Mutating a Minibinder Against a Priestia Transcriptional Regulator

The target is a helix-turn-helix transcriptional regulator from Priestia.

Target sequence: MDKFFKDNWLERLEARVKDMSITDLLRIQRTVDKLDLTDFFNITGVARSTVCKIENGKRTMSQLVYQTIVSYLEGNFDEKIKIYKANK

Starting binder sequence: SEEKKKEVLKNLFELKDLAEKNNFDEFSKAVQKLLDALDEGDEEKIDKAFDNVLDVAVYNMNQPYKDEEIAREIFRKLLYIIRILFGLAQ

Co-folded model of the target and the binder:
């Protein structure tokens, strides 16, 4: 326990996370939220085919799509998700 | 930073325990290896152990016979840890 507070492991772990694929995070978060591609489109506006191709590595993200996905991962759609699920 | 270290460690231990309780043994072992690497402080081991946690998480999410609600709870906690590290969860 004391060793954990002395080392630079947090900074190393933060650096590693920032190198990881945003696509992997998107897949994980969407699965946790129980959002299929239609649900995700209805909440965020990102087309189903676009998400499918991005998650499969078949398409690079436009800047607008990238910003939308980052906003989703930041939790900015959490209230919309709650409302969407309540009306579904 | 000290507060962030405490929160990350707390959630990693909770994640390991939750995975063990629910028979996600491969994932629990992956988290334990990450905890061991963090305690040792070896940067290469930390990188590899973290990548392995993600790989095992993605693999388990694709397994149709796992209890989906429990898998969601486990991976929601993993995602919370990742969001802390990304700077997205405040």
């Amino acid at each position: 326990m004391d060793k954990f507070f002395k080392d630079n492991w947090l900074e190393r772990l933060e650096a590693r996370v920032k190198d990881m694929s945003i696509t992997d995070l998107l897949r994980i978060q969407r699965t946790v939220d129980k959002l299929d591609l239609t649900d995700f489109f209805n909440i965020t506006g990102v087309a189903r085919s676009t998400v499918c191709k991005i998650e499969n590595g078949k398409r690079t993200m436009s800047q607008l799509v990238y910003q939308t996905i980052v906003s989703y991962l930041e939790g900015n759609f959490d209230e919309k998700i709650k409302i969407y699920k309540a009306n579904k | 930073s000290e507060e962030k270290k405490k929160e990350v460690l707390k959630n990693l231990f909770e994640l390991k325990d939750l995975a063990e309780k629910n028979n996600f043994d491969e994932f629990s072992k992956a988290v334990q290896k990450l905890l061991d690497a963090l305690d040792e402080g070896d940067e290469e081991k930390i990188d590899k152990a973290f990548d392995n946690v993600l790989d095992v998480a993605v693999y388990n999410m694709n397994q149709p016979y796992k209890d989906e609600e429990i898998a969601r709870e486990i991976f929601r906690k993993l995602l919370y840890i990742i969001r802390i590290l990304f700077g997205l969860a405040q």

All structures and binding outcomes here are computed predictions, and none has experimental support.

The first design makes the mutation L9Y in helix 1 of the binder, where Leu9 rests against the target's Phe4 and Trp9. The prediction is that binding stays flat. Tyr9 keeps Trp9 but gives up Phe4, as do the binder's Leu38 and Asp39. The larger ring seems to rearrange this hydrophobic patch without improving it, and the starting sequence remains the working design.

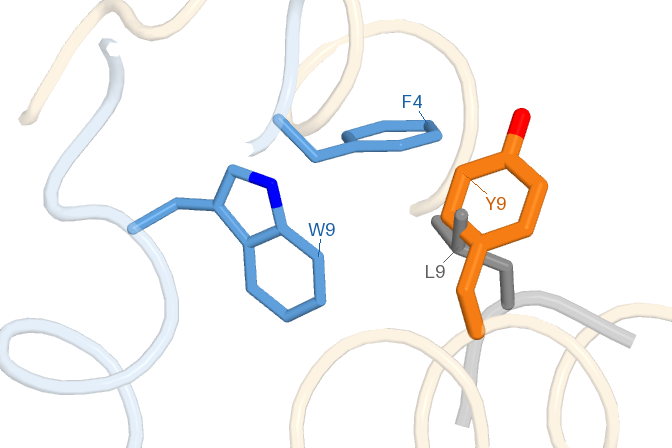
L9Y beside the target's Phe4 and Trp9, with the old side chain in gray, the new one in orange and target residues in blue. Only one of the repeated predictions is pictured each time, with dashes for its possible hydrogen bonds; a bond that most other predictions lack is treated as absent in the text.

E2D shortens a helix 1 glutamate that only grazes the target's Phe5. The variant's predicted affinity is maintained. Asp2 finds no lasting partner, and so marginal a contact probably had little to contribute. Glu2 stays.

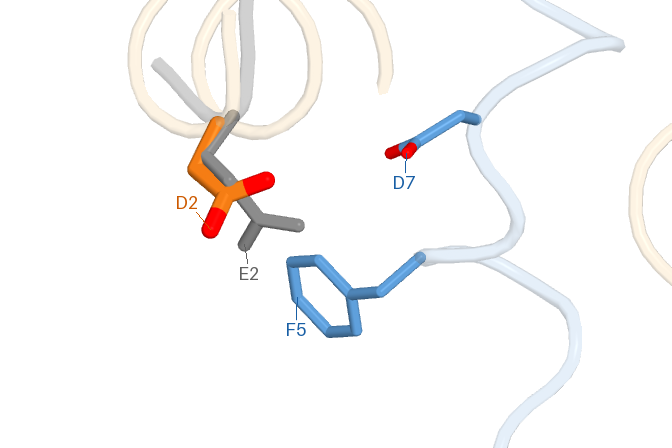
E2D with the target's Phe5 and Asp7.

E68F puts an aromatic ring in helix 4, where Glu68 brushes the target's Lys34. Once it is introduced, the predicted interaction persists about unaltered. The variant cannot be placed on the target with confidence, however, so the result is uncertain and has no structural explanation. The mutation is set aside.

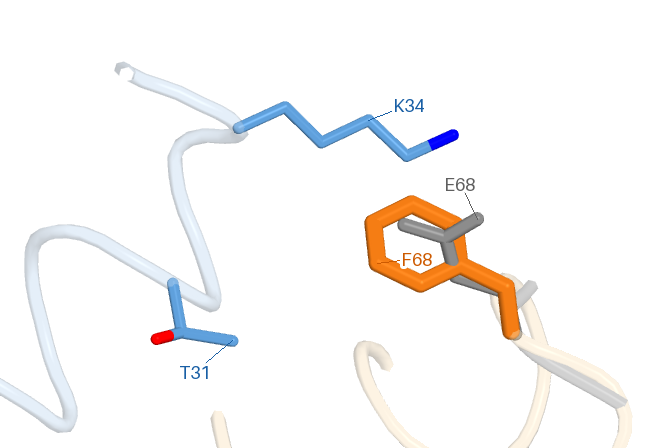
E68F, overlaid on the earlier design's pose, near the target's Thr31 and Lys34.

L38I exchanges one isomer for another in helix 2, where Leu38 lies against the target's Phe4 and Trp9. This mutation raises predicted affinity greatly. Ile38 touches the same two rings, while the binder's Glu43 gains a hydrogen bond to target Asn8 and a salt bridge to Arg12, and its Met61 reaches target Val32. Branching closer to the backbone may seat the binder better, although the local contacts alone do not explain so large a gain. This becomes the working design.

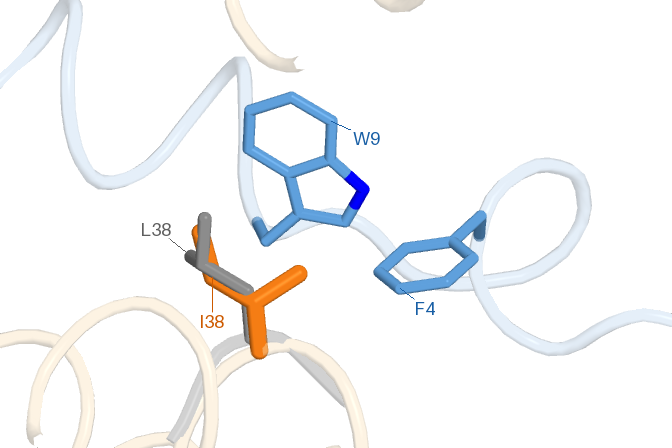
L38I with the target's Phe4 and Trp9, the old binder overlaid on the new pose.

N60M replaces a helix 3 asparagine that has no stable contact with the target. If it is introduced, binding is expected to weaken sharply. Met60 finds no partner either, but its neighbor Met61 loses the target's Ile28 and Thr31, along with a backbone hydrogen bond to Lys34. The effect is presumably indirect, through the local shape of the binder. Asn60 is retained.

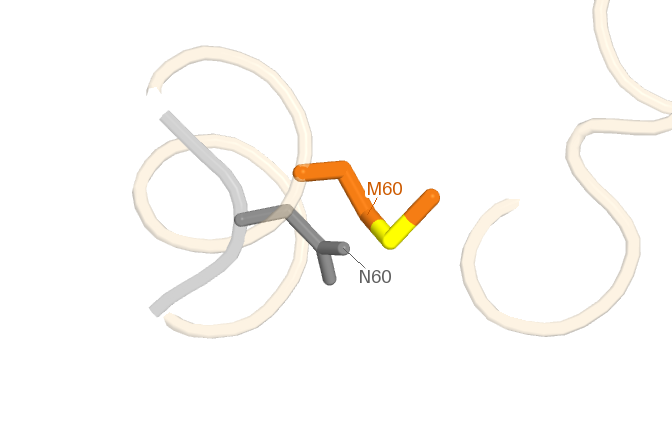
N60M, with no target residue close enough to be drawn.

The next design combines K6R and F86L. In helix 1, Lys6 touches the target's Phe5, and in helix 4, Phe86 covers its Met20, Ser21 and Leu25. The prediction for the pair is that binding goes up. Arg6 keeps Phe5, while Leu86 lies against Val17, Lys18 and Met20. The binder's Arg76 also picks up target Leu73 and Glu74. Leucine may fit this largely nonpolar surface better than a rigid ring, but neither mutation is tested alone. Both enter the working design.

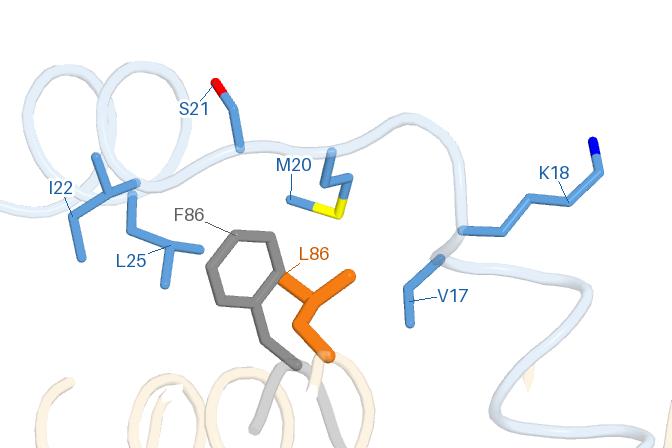
F86L among the target's Val17, Lys18, Met20, Ser21, Ile22 and Leu25.

R83N alters helix 4, where Arg83 leans on the target's Leu25 and forms a salt bridge with Glu74. The variant's predicted affinity decreases steeply. Asn83 hydrogen bonds to the backbone of target Leu73 but loses both original contacts. Arginine probably suits this site because it offers a long aliphatic stem to the leucine and a positive tip to the glutamate. Arg83 stays.

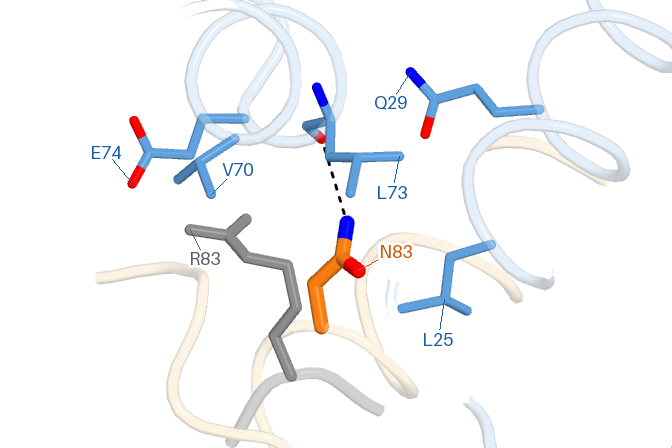
R83N near the target's Leu25, Leu73 and Glu74.

L9M returns to the leucine beside the target's Phe4 and Trp9. With methionine in place, the modelled interaction is essentially unaltered. Met9 touches both rings. Taken with the tyrosine result, this suggests that the position accepts several sizeable, mostly hydrophobic side chains. The working design keeps leucine.

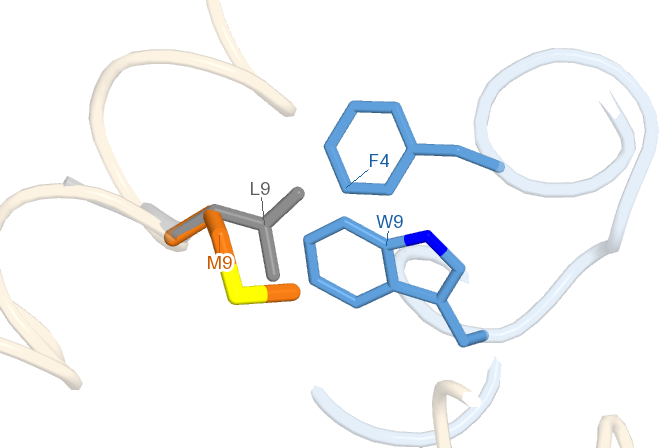
L9M against the target's Phe4 and Trp9.

D51E lengthens a helix 3 aspartate that lies against the target's Arg16 and pairs with its charge. The mutation leaves predicted affinity about unchanged. Glu51 preserves the salt bridge, so charge seems to matter more here than reach. Asp51 is kept.

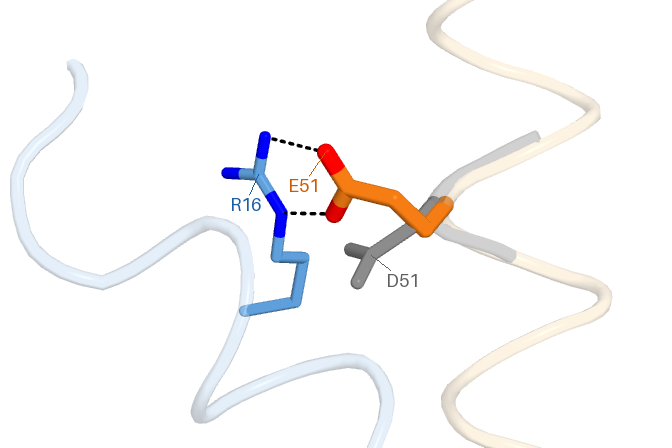
D51E facing the target's Arg16.

V8W and R76A are made together. Val8, in helix 1, touches the target's Trp9. Arg76, in helix 4, runs along target Leu73, Glu74 and Gly75, with a hydrogen bond to the Leu73 backbone and a salt bridge to Asp78. If both are introduced, binding is predicted to weaken greatly. No reliable pose emerges. Tryptophan could crowd Trp9, and alanine cannot make arginine's polar bonds, but these explanations are conjecture. Neither mutation is kept.

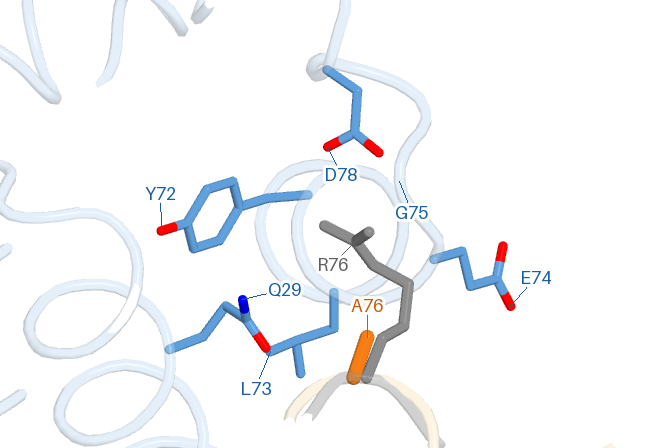
R76A, overlaid on the earlier design's pose, near the target's Leu73, Glu74, Gly75 and Asp78.

Another design pairs A71L with R76M, both in helix 4. Ala71 only just reaches the target's Val32, while Arg76 holds the stretch from Leu73 to Asp78. Predicted binding comes out flat. Leu71 settles against Val32 and Met76 merely skims the target, but the binder's Arg72 takes over the salt bridge to Asp78. These gains may offset the loss, so Arg76 appears replaceable in at least one setting. The working design is unchanged.

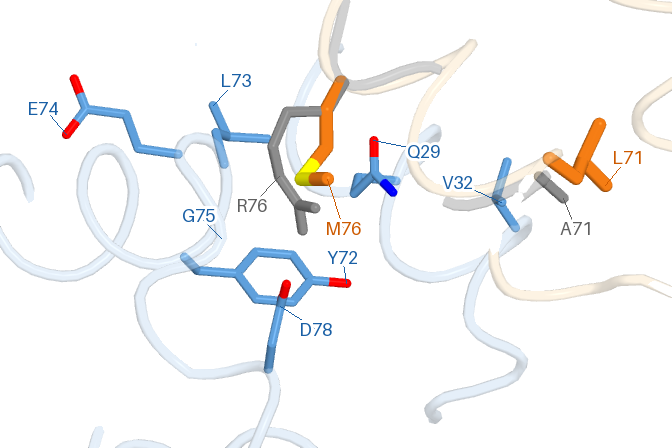
R76M and A71L near the target's Val32, Leu73, Glu74 and Asp78.

E43Q is combined with R76I. Glu43, in helix 3, hydrogen bonds to the target's Asn8 and forms a salt bridge with Arg12, and Arg76 again starts out bonded to Leu73 and Asp78. This variant's computed affinity decreases markedly. Gln43 still touches Arg12 but makes neither polar bond, and Ile76 has no consistent contact. Losing charge pairs at two separate sites is a plausible cause, though their shares are unknown. Both mutations are dropped.

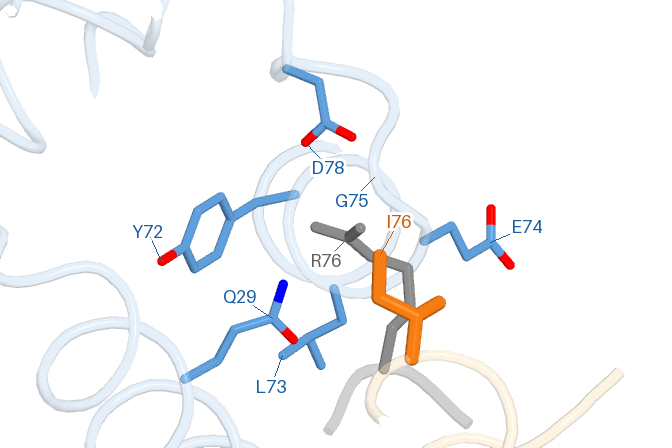
R76I near the target's Leu73, Glu74, Gly75 and Asp78.

R6S and E43I replace the arginine on the target's Phe5 and the glutamate bonded to its Asn8 and Arg12. Once they are introduced, the predicted interaction weakens. Ser6 hardly reaches Phe5, and Ile43 lies against Arg12 with no means of pairing with its charge or bonding to Asn8. Either loss could be responsible, and the working design stands.

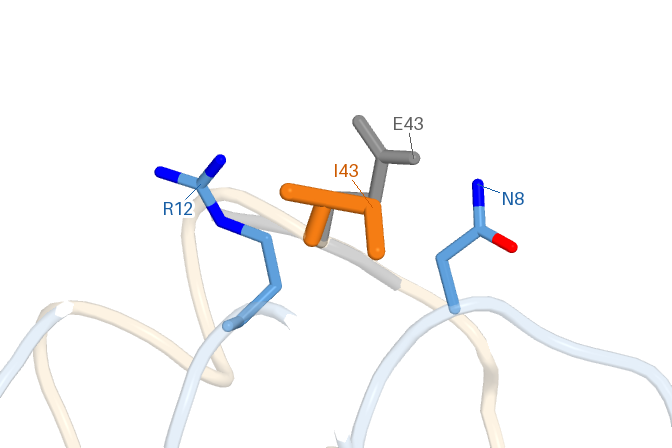
E43I beside the target's Asn8 and Arg12.

L79V trims a helix 4 leucine that presses against the target's Leu25, Ile28 and Gln29. The mutation raises predicted affinity. Val79 touches these residues and Leu73 only lightly, yet other parts of the binder gain: Ile46 meets target Arg12, Met61 regains Val32, and Tyr65 hydrogen bonds to the Val32 backbone. The smaller side chain may let the surrounding surfaces settle together. Val79 joins the working design.

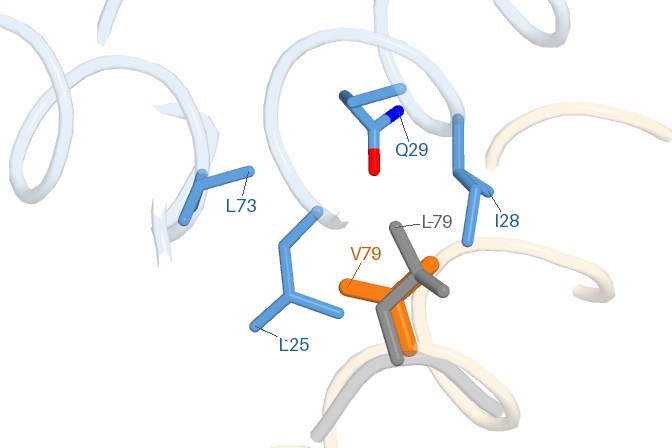
L79V with the target's Leu25, Ile28, Gln29 and Leu73.

N62W enlarges a helix 3 asparagine in faint contact with the target's Thr31 and Lys34. With this mutation, binding is expected to weaken. Trp62 does rest on Thr31, but the binder's Gln63 loses its backbone hydrogen bond to target Lys34, and its Glu68 no longer lies against Lys85. The bulky ring may displace the adjoining loop. Asn62 stays.

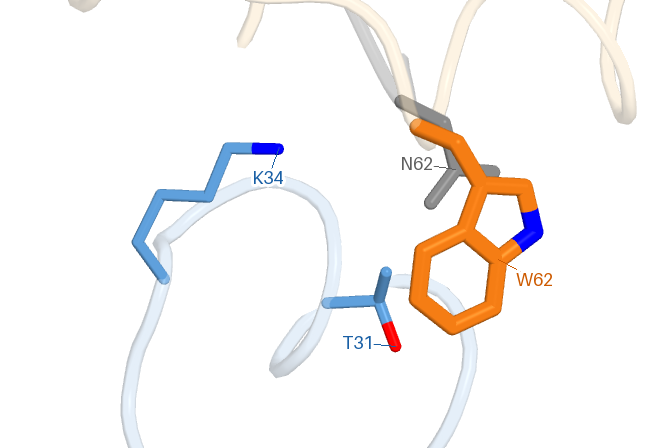
N62W near the target's Thr31 and Lys34.

E43D is paired with R83N. Glu43 engages the target's Asn8 and Arg12, while Arg83 now spans Leu25 and Leu73 and pairs with Glu74. The prediction is that binding goes far down. Asp43 touches Arg12 but, perhaps being too short, forms neither the salt bridge nor the bond to Asn8. Asn83 only grazes the two leucines. Since R83N was very costly alone, it could account for the whole decline. Neither mutation is adopted.

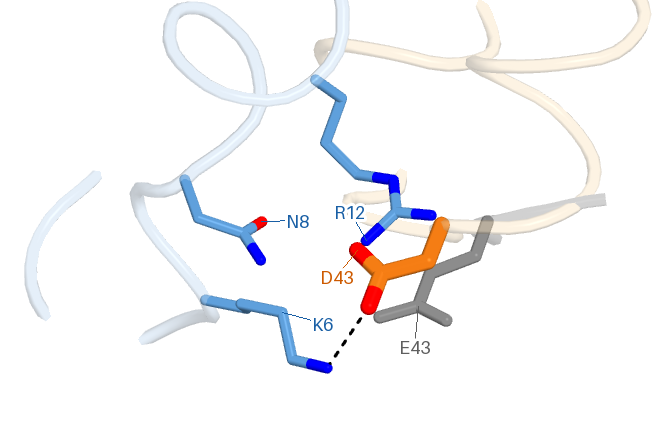
E43D near the target's Lys6, Asn8 and Arg12.

I38M and I46M replace two isoleucines, the first on the target's Phe4 and Trp9 and the second, in helix 3, on its Trp9 and Arg12. The variant's predicted affinity decreases sharply. Met46 keeps both partners, but Met38 trades Phe4 for Leu13, and the binder's Glu43 loses its bond to target Asn8. Flexible methionines may brace this patch less well than branched isoleucines, though the two effects cannot be separated. Both isoleucines remain.

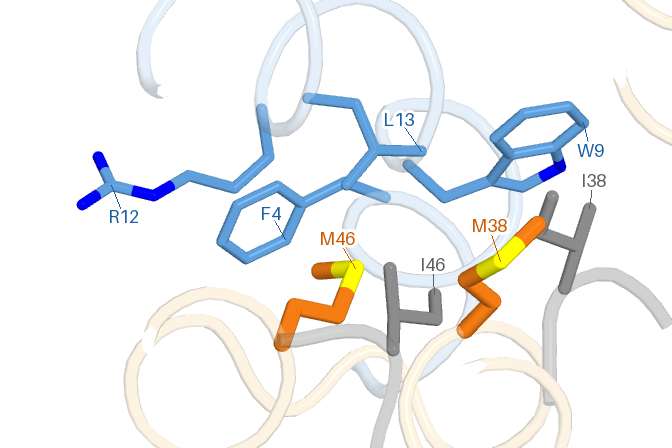
I38M and I46M around the target's Phe4, Trp9, Arg12 and Leu13.

The best design overall carries L38I, K6R, F86L and L79V. It has a confidently modelled interface and is predicted to bind far better than the starting sequence.

Final binder sequence: SEEKKREVLKNLFELKDLAEKNNFDEFSKAVQKLLDAIDEGDEEKIDKAFDNVLDVAVYNMNQPYKDEEIAREIFRKLVYIIRILLGLAQ

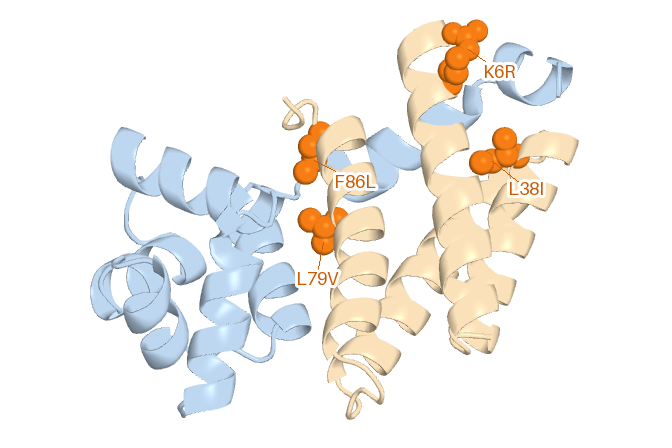
The final complex, with the target in pale blue, the binder in pale orange and side chains that differ from the start as orange spheres.

Against this target, the predictions favor hydrophobic side chains around Phe4, Phe5 and Trp9, supplied by the binder's Val8, Leu9, Ile38 and Ile46. Position 9 is tolerant, whereas position 38 clearly prefers isoleucine to leucine. The binder's Phe50, Ile82, Leu85 and Leu86 continue the nonpolar cover over target Leu13, Val17, Met20 and Leu25, and at position 79 valine does better than leucine.

The favored charges complement the target. Binder Glu43 and Asp47 face Arg12, either acid at position 51 faces Arg16, Arg83 pairs with Glu74, and Arg76 pairs with Asp78. The evidence is strongest for Arg83, since positions 43 and 76 change only alongside other mutations.

The predictions argue against shortening Arg83 to asparagine, giving up several polar bonds at once, or placing methionine at both 38 and 46. They also disfavor larger hydrophobic residues in place of Asn60 or Asn62, which appear to disturb the segment where the binder's Met61, Gln63 and Tyr65 hold the target between Ile28 and Lys34.